# Side-chain swaps in a minibinder against Wohlfahrtiimonas cytochrome c

The target was cytochrome c from Wohlfahrtiimonas: MKKLALLAALSVATMSAGFAQDLEQAKKVRQSMFQVAAWEMGTLAGMAKGEIPFDAAKAEKAAKVMNAMAISLDEVFIPGSYAGSKVRSEINTKPELFQKDAANFVKESEAMITAASSEATLKAQLGKLGSTCKSCHDSFRAD

The starting minibinder was: DNEDENESLKDFLASLPDFAEKSKGKSLKEIGKGMAKLVGDNAKHAIAMLKNAPKLFPELSDDEMDELQELFLEAYQAQ

This is the structural model for those sequences.
């Protein structure tokens, strides 16, 4: 019984290893994209707080990366890749809310591209962009 | 949208295996700078590079991959 269960588990694990590796890479890519978001938000927030010098070209580049990530967002939320992650089950049961939060993130990250041209507009738009991050996190990210 | 952007991304993705082969033996700093140069100003290509980096360099530990991605983003921001 134990030896047969172990062999069956190994067979399932072997067949699942390729599928689990694909899902594991999808999870790593999603986590890497959120590290990118944290890096770019840190750049924009640092400029807004005066912790780093304002630089319109660098702010614009950060905003463009955020916007490109936002547009690709659905590609990194792959069903079946959520186990062991902080993604909440509501992502499966509230697809319209997820799509709305994703669309708002696209909208406000795109608006940051223009707002990055001056420190004052960057500060104002950072609040709006940050609110889109919070809205999605409140609904779909576990604590 | 767009058909033109999709073709540009497809060509960029097709260049990645050759880039990875030519990166063998280089330091993470050199690889990160090369990634930034290959990406140029294109933010969509920057995201695609991050998405593909684990498959391009499967020999790197998780810590080495994190360092590579940080070096890449630093170089990308600087150019």
């Amino acid at each position: 019984m134990k030896k047969l269960a172990l062999l069956a588990a190994l067979s399932v694990a072997t067949m699942s290893a390729g599928f689990a590796q694909d899902l594991e890479q999808a999870k790593k890519v999603r986590q890497s994209m959120f590290q990118v978001a944290a890096w770019e938000m840190g750049t924009l927030a640092g400029m807004a707080k005066g912790e780093i010098p304002f630089d319109a070209a660098k702010a614009e580049k950060a905003a463009k990366v955020m916007n490109a990530m936002a547009i690709s967002l659905d590609e990194v939320f792959i069903p079946g890749s959520y186990a062991g992650s902080k993604v909440r089950s509501e992502i499966n049961t509230k697809p319209e809310l997820f799509q709305k939060d994703a669309a708002n993130f696209v909208k406000e990250s795109e608006a940051m591209i223009t707002a990055a041209s001056s420190e004052a507009t960057l500060k104002a738009q950072l609040g709006k962009l940050g609110s889109t991050c919070k809205s999605c996190h409140d609904s779909f990210r576990a604590d | 949208d767009n058909e033109d952007e999709n073709e540009s991304l497809k060509d960029f993705l097709a260049s990645l295996p050759d880039f990875a082969e030519k990166s063998k033996g280089k330091s993470l700093k050199e690889i990160g700078k090369g990634m930034a140069k290959l990406v140029g100003d294109n933010a969509k290509h920057a995201i695609a590079m991050l998405k593909n980096a684990p498959k391009l360099f499967p020999e790197l530990s998780d810590d080495e991959m994190d360092e590579l991605q940080e070096l890449f983003l630093e170089a990308y921001q600087a150019q």

All structures and binding outcomes described here were computed predictions, and none was measured.

## Trial 1: K51Y/K55G

Both swaps fell in binder helix 3, where K51 lay against target V29 and M33 and formed a salt bridge with E75, while K55 touched target Q25. The variant was expected to bind more weakly than the starting design, which remained the current lead. It could not be placed reliably on the target. Tyrosine may have been too bulky, or glycine may have destabilized the helix.

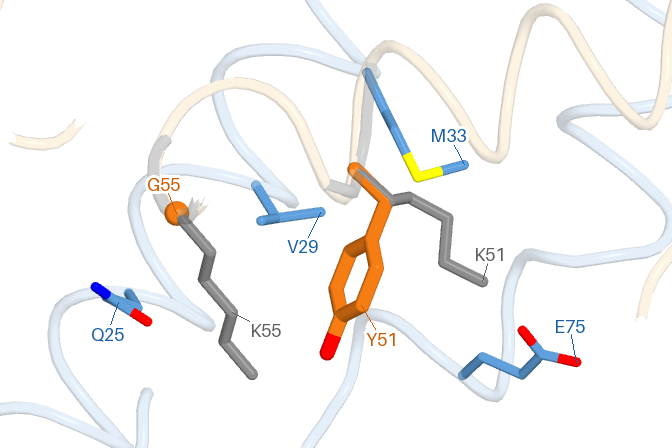
K51Y/K55G laid onto the earlier pose near target Q25, V29, M33 and E75, with old side chains gray, new ones orange and target residues blue. Dashes in these pictures mark polar contacts in a single prediction; a bond that most other predictions lack is treated as absent in the text.

## Trial 2: L73A/E74L

In binder helix 4, L73 rested on target V36 and W39, and E74 just grazed that tryptophan. The pair was flagged as probably looser than the current lead and was dropped. No dependable binding mode emerged. Alanine likely left the hydrophobic patch poorly covered, although E74L may have contributed.

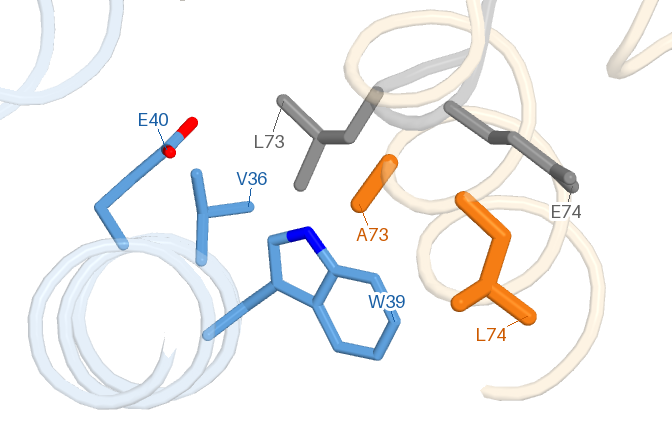
L73A/E74L beside target V36, W39 and E40.

## Trial 3: K55V/E70F

These swaps replaced binder K55, which touched target Q25, and binder E70, a helix 4 residue with no consistent partner. The prediction was reduced affinity, so the starting design stayed. The variant's position was uncertain. Valine is a poor helix former and the phenylalanine may have had nowhere to bury itself, so either could have been responsible.

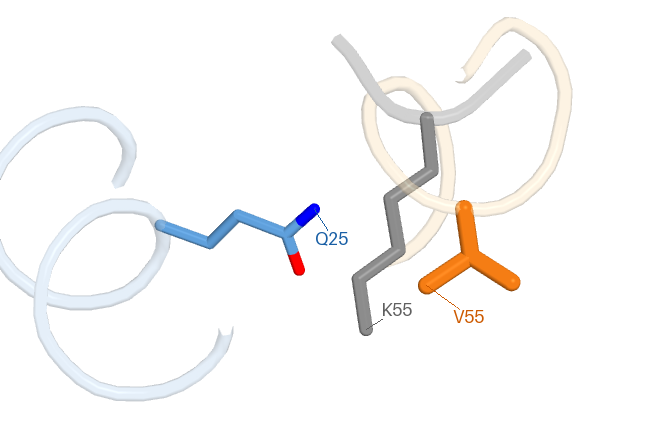
K55V with target Q25.

## Trial 4: K51L/L73Y

Binder K51 spanned target V29 and M33 and paired with E75, while binder L73 covered target V36 and W39. Predicted affinity improved over the starting design, and K51L/L73Y became the current lead.

The binder shifted on the target. L51 retained the contact with target V29, and Y73 lay against target V36, W39 and E40, hydrogen-bonding to the glutamate. Binder P54 gained target Q25, while binder L50 left target V36. The salt bridge was evidently dispensable here. Leucine plausibly suited its nonpolar neighbor, but its effect could not be separated from that of tyrosine.

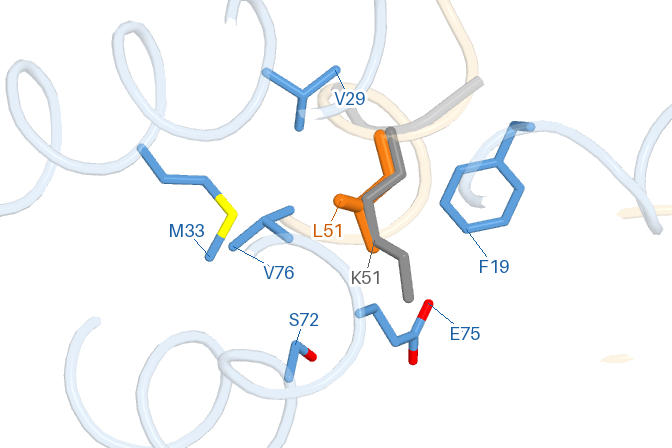
K51L near target V29, M33 and E75, with the old binder laid onto the new pose.

## Trial 5: P54V/Q69D

The binder was altered at P54, which sat against target Q25 and V29, and at Q69, which hydrogen-bonded to target S32. Its modelled grip loosened greatly, and neither swap was kept. No clear complex was obtained. Aspartate is charged and cannot donate a side-chain hydrogen bond as an amide can, which may have mattered; removing proline could also have reshaped helix 3.

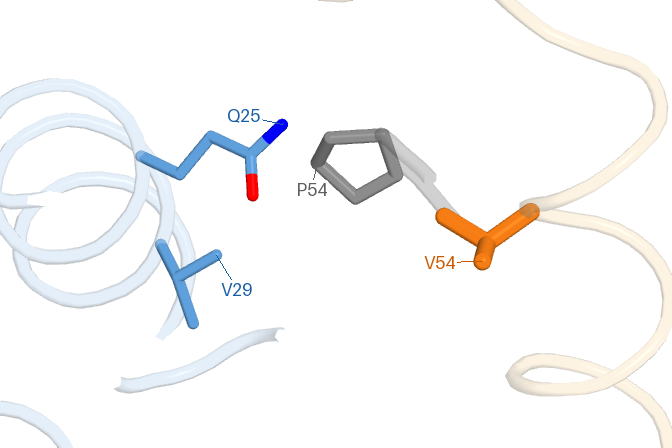
P54V laid onto the earlier pose, with target Q25 and V29.

## Trial 6: L13N/K44V

L13, in binder helix 1, had no regular contact with the target, and K44, in helix 3, only brushed target A68. This variant was expected to bind less tightly than the current lead and was set aside. Its placement was unresolved, and the old contacts did not explain the loss. An effect on the binder's own fold was possible.

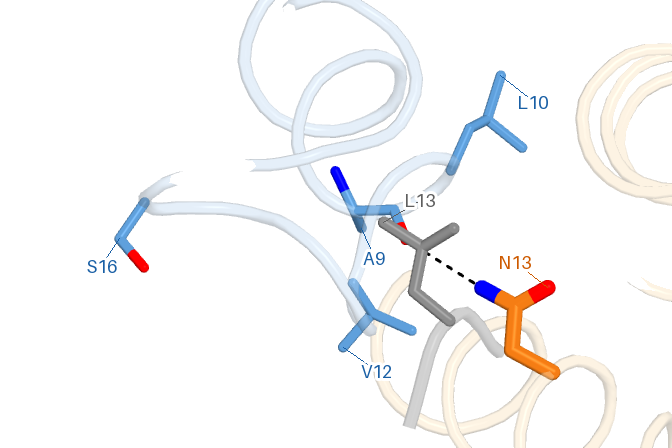
L13N with target A9, L10, V12 and S16.

## Trial 7: A43L/Y73L

Binder A43 tucked against target K64 and V65, while binder Y73 covered target V36 and W39 and bonded to E40. The combination was flagged as probably far looser than the current lead, which stood. No convincing arrangement was found. Leucine at 73 had already been accommodated in the starting design, so suspicion fell more on crowding at 43, where a small side chain may let the helices approach closely.

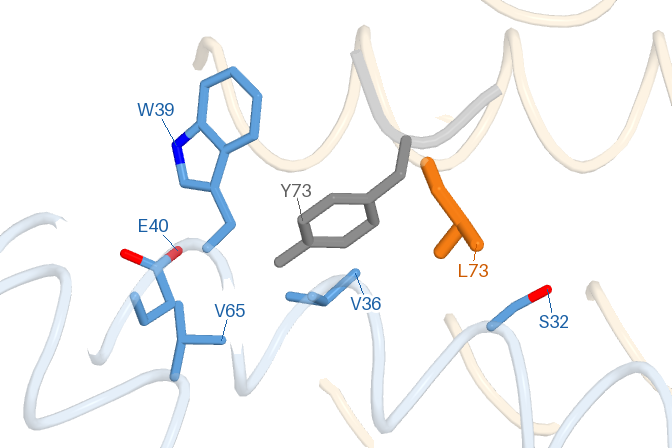
Y73L among target V36, W39 and E40.

## Trial 8: N52W/Y73I

N52, in binder helix 3, lacked a stable target partner, whereas binder Y73 engaged target V36, W39 and E40. The swaps were predicted to reduce affinity sharply and were discarded. The binder had no well-defined position. Isoleucine branches close to the backbone and may have fitted the patch less well than leucine or tyrosine, though the large tryptophan was also a suspect.

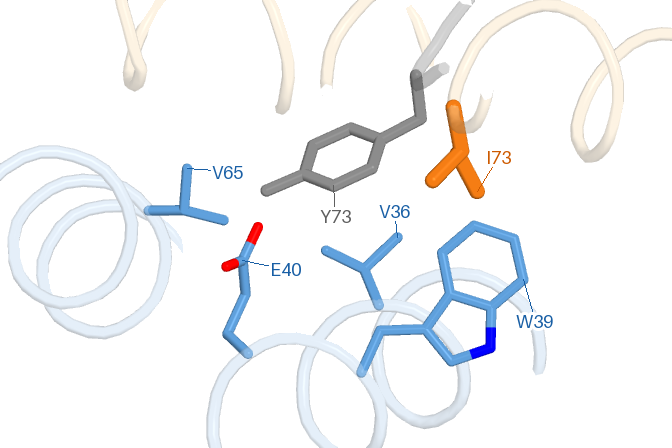
Y73I with target V36, W39, E40 and V65.

## Trial 9: L51Q/Q77Y

Binder L51 touched target V29, and Q77, in binder helix 4, leaned on target W39 and hydrogen-bonded to E40. Computed affinity declined steeply from the current lead, which was retained. The new contacts could not be trusted. Glutamine probably put a polar amide against a nonpolar surface, and tyrosine may have been too large to reproduce the bond to target E40.

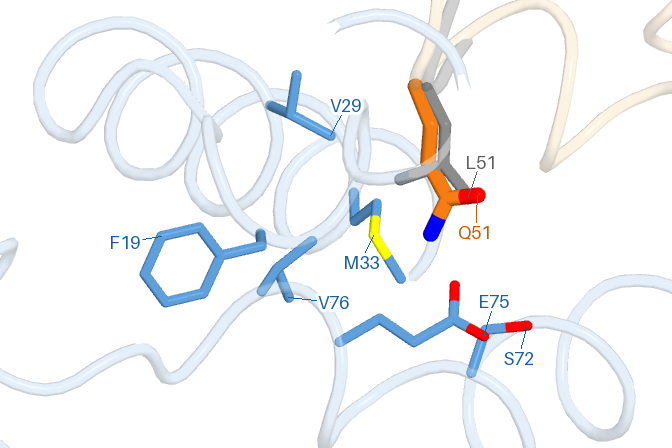
L51Q near target F19, V29 and M33.

## Trial 10: L51Q/Q77G

The binder again received glutamine at 51, beside target V29, and this time glycine replaced Q77, the partner of target W39 and E40. Its predicted hold became much weaker, and the current lead stayed. Again no reliable complex emerged. The repeated loss pointed toward L51Q without isolating it, since glycine both removed an interacting side chain and could have frayed helix 4.

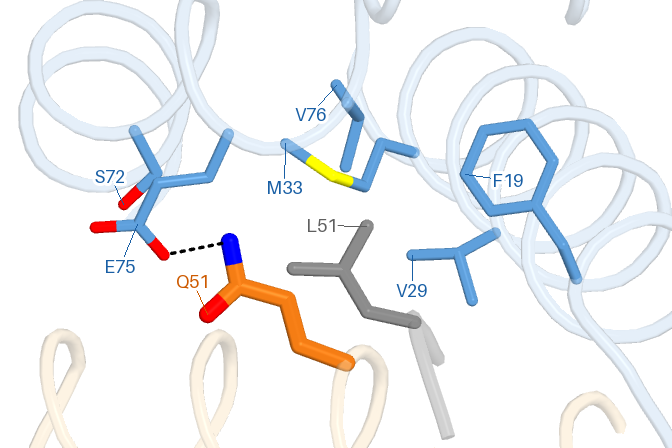
L51Q with target V29, M33, S72 and E75.

## Trial 11: I47Y/N52L

In binder helix 3, I47 nestled against target A68 and M69, while N52 made no lasting contact. The variant was expected to bind far more weakly than the current lead and was not carried forward. Its orientation remained uncertain. A long ring with a polar tip may have been a poor match for the nonpolar space that isoleucine occupied.

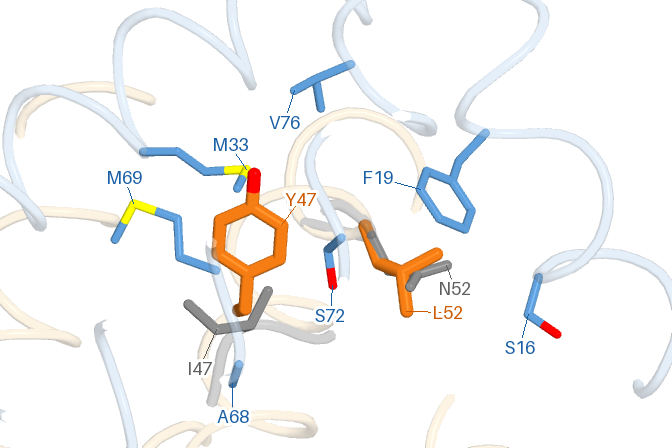
I47Y/N52L laid onto the earlier pose, near target F19, M33, A68 and M69.

## Trial 12: I47F/L51Q

These swaps changed binder I47, against target A68 and M69, and binder L51, a helical turn away against target V29. They were flagged as probably much looser than the current lead and were dropped. No binding geometry could be assigned with confidence. Ring bulk at 47 would fit both aromatic variants, but L51Q had accompanied other large losses and might have sufficed.

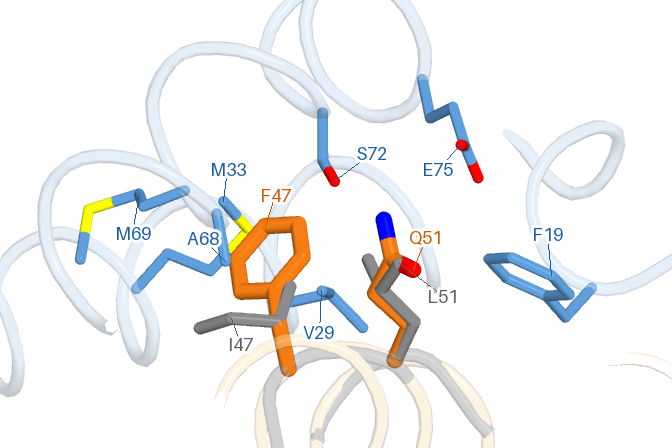
I47F/L51Q laid onto the earlier pose, with target V29, M33, A68 and M69.

## Trial 13: P17V/K44F

P17, in binder helix 1, had no persistent target contact, and binder K44 only skimmed target A68. The prediction was a large reduction in affinity, leaving the current lead in place. The variant could not be positioned securely, and such marginal contacts offered no explanation. The swaps may instead have disturbed the binder's own structure.

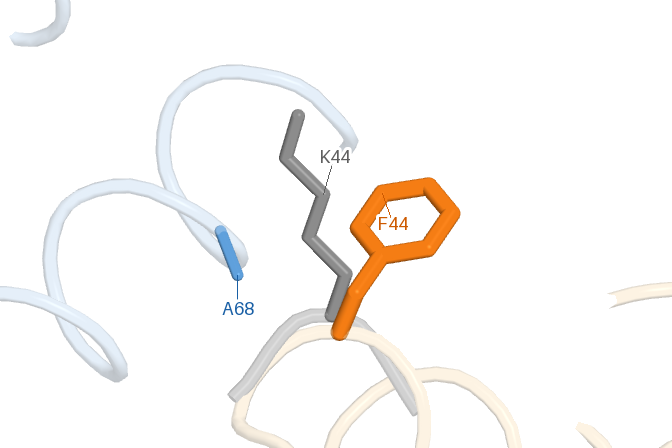
K44F beside target A68.

## Trial 14: N52H/D62P

Binder N52 had no settled partner, while D62, in binder helix 4, lay against target K28 and formed a salt bridge with it. Computed affinity rose above that of the current lead, and both swaps were carried forward alongside K51L/L73Y.

H52 made only glancing contact with target M15 and S16, and P62 scarcely reached target K28. With a salt bridge gone and so little added, the contacts did not account for the gain. Proline can suit the beginning of a helix and may have steadied helix 4, but neither swap was tested alone.

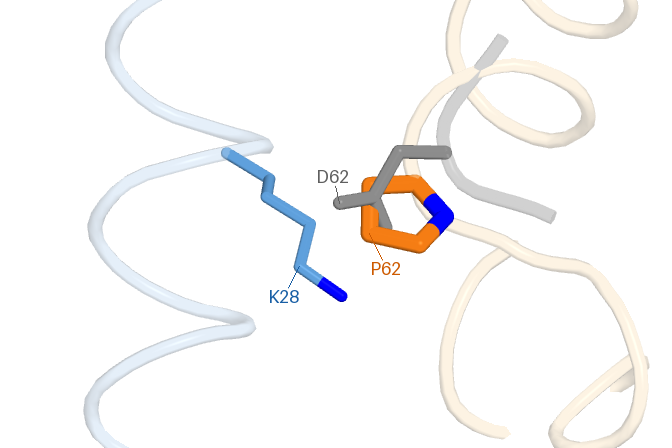
D62P beside target K28.

## Trial 15: H52M/P62W

The binder was altered at the same positions, replacing H52, which grazed target M15 and S16, and P62, which grazed target K28. Its modelled grip slackened greatly, so histidine and proline stayed. No trustworthy complex resulted. Such light contacts hardly explained so large a loss, though it would fit a role for proline in shaping the backbone.

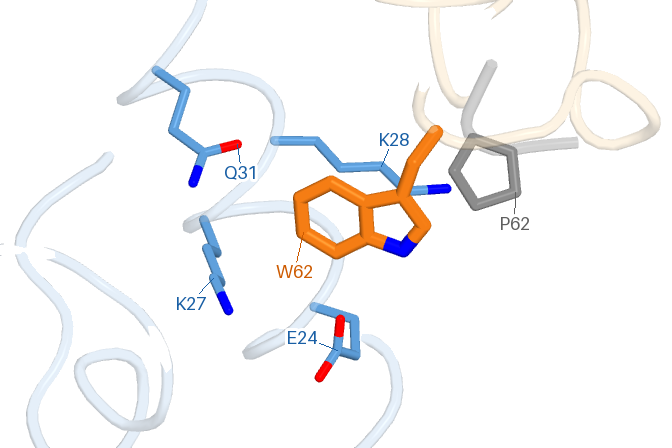
P62W with target E24, K27, K28 and Q31.

## Trial 16: Q69N/Y73L/Q77H

These swaps ran along one face of binder helix 4. In the current lead, Q69 hydrogen-bonded to target S32, Y73 touched target V36 and bonded to E40, and Q77 rested on target W39. The variant was expected to bind far more tightly, and it became the current lead.

The binder shifted again. N69 hydrogen-bonded to target S32 and Q35, L73 covered target V36 and W39, and H77 lay against target W39, E40 and K61, with a hydrogen bond to E40. Elsewhere, binder I47 reached target V36, binder P54 traded target Q25 for K28, and binder D66 gained a backbone hydrogen bond with target Q35.

The shorter side chains at 69 and 73 may have let the helix settle closer while histidine took over the glutamate, though no single swap could be credited. Because Y73L was compatible with a gain here, A43L looked the likelier cause of the loss in trial 7.

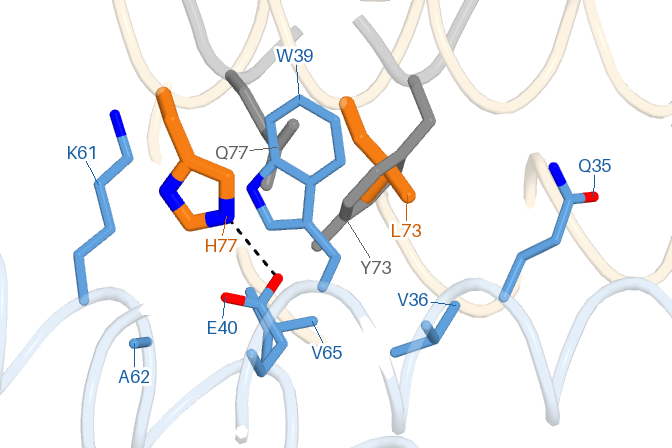
Q77H and Y73L with target V36, W39, E40 and K61.

## Trial 17: A43W/L73T

Binder A43 sat against target K64 and V65, and binder L73 against target V36 and W39. The pair was flagged as probably far looser than the current lead and was rejected. The model gave no firm placement. Tryptophan plausibly overfilled the space at 43, as leucine may have done, while the small, polar threonine would have covered the hydrophobic patch poorly.

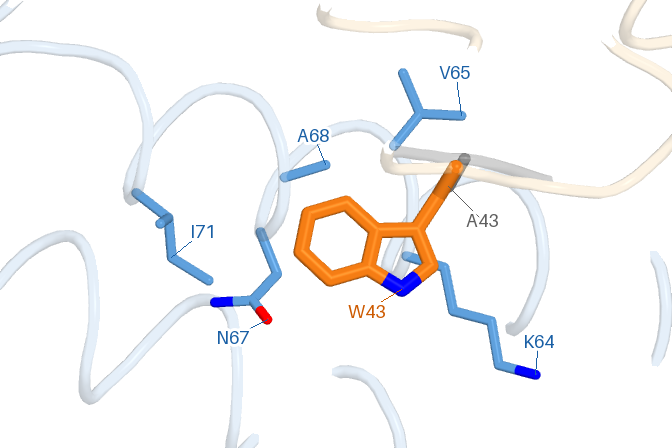
A43W laid onto the earlier pose, near target K64, V65 and A68.

## Trial 18: L51V/H77I

Binder L51 now contacted target V29 and M33, and binder H77 met target W39 and K61 while bonding to E40. The swaps were predicted to cut affinity severely, and the current lead was kept. The new interface was undefined. Isoleucine could not supply histidine's hydrogen bond, and valine may have been too short to replace leucine.

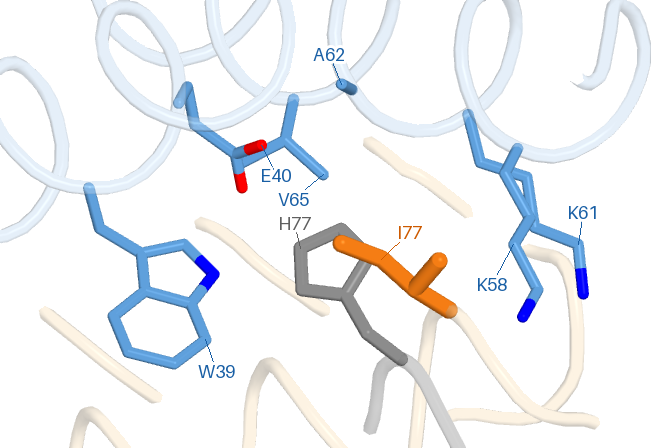
H77I among target W39, E40, K61 and V65.

## The final design and what this target wants

The best design came from trial 16 and was predicted to bind far more tightly than the start. It carried K51L/N52H/D62P/Q69N/Q77H, with position 73 back at its original leucine, and its interface was modelled with confidence.

Its sequence was: DNEDENESLKDFLASLPDFAEKSKGKSLKEIGKGMAKLVGDNAKHAIAMLLHAPKLFPELSPDEMDELNELFLEAYHAQ

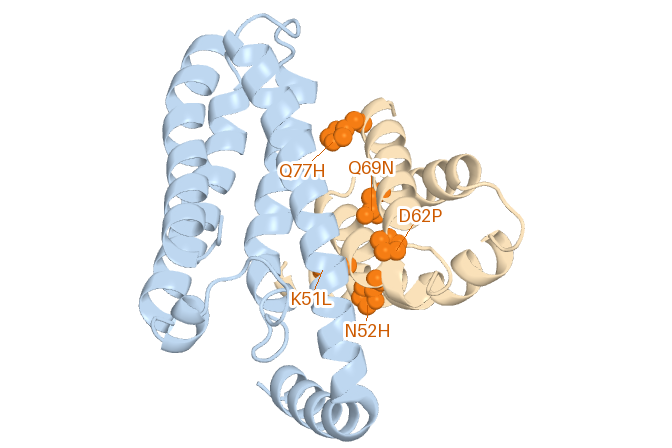
The whole final complex, with the target pale blue, the binder pale orange and side chains that differ from the start shown as orange spheres.

On binder helix 3, the predictions favored a nonpolar ridge of modest bulk: a small A43 against target K64 and V65, an aliphatic I47 against target V36, A68 and M69, and L51 against target V29 and M33. Binder P54 extended that ridge to target K28 and V29.

On helix 4, they favored a leucine flanked by hydrogen-bonding groups. The short amide of N69 met target S32 and Q35, L73 covered target V36 and W39, and the polar ring of H77 both rested on target W39 and bonded to E40. Binder D66, Y76 and Q79 added backbone hydrogen bonds, the first with target Q35 and the others with target K61, but were never varied. Binder H52 and P62 were favored together despite little contact, whereas the starting salt bridges to target E75 and K28 could be given up.

The predictions argued against large side chains at binder position 43, aromatics at 47, glutamine, valine or tyrosine at 51, small or beta-branched residues at 73, and glycine, isoleucine or tyrosine at 77. Every trial combined swaps, so each preference remained an inference. Context mattered too: Y73L appeared in both a large predicted loss and a large predicted gain.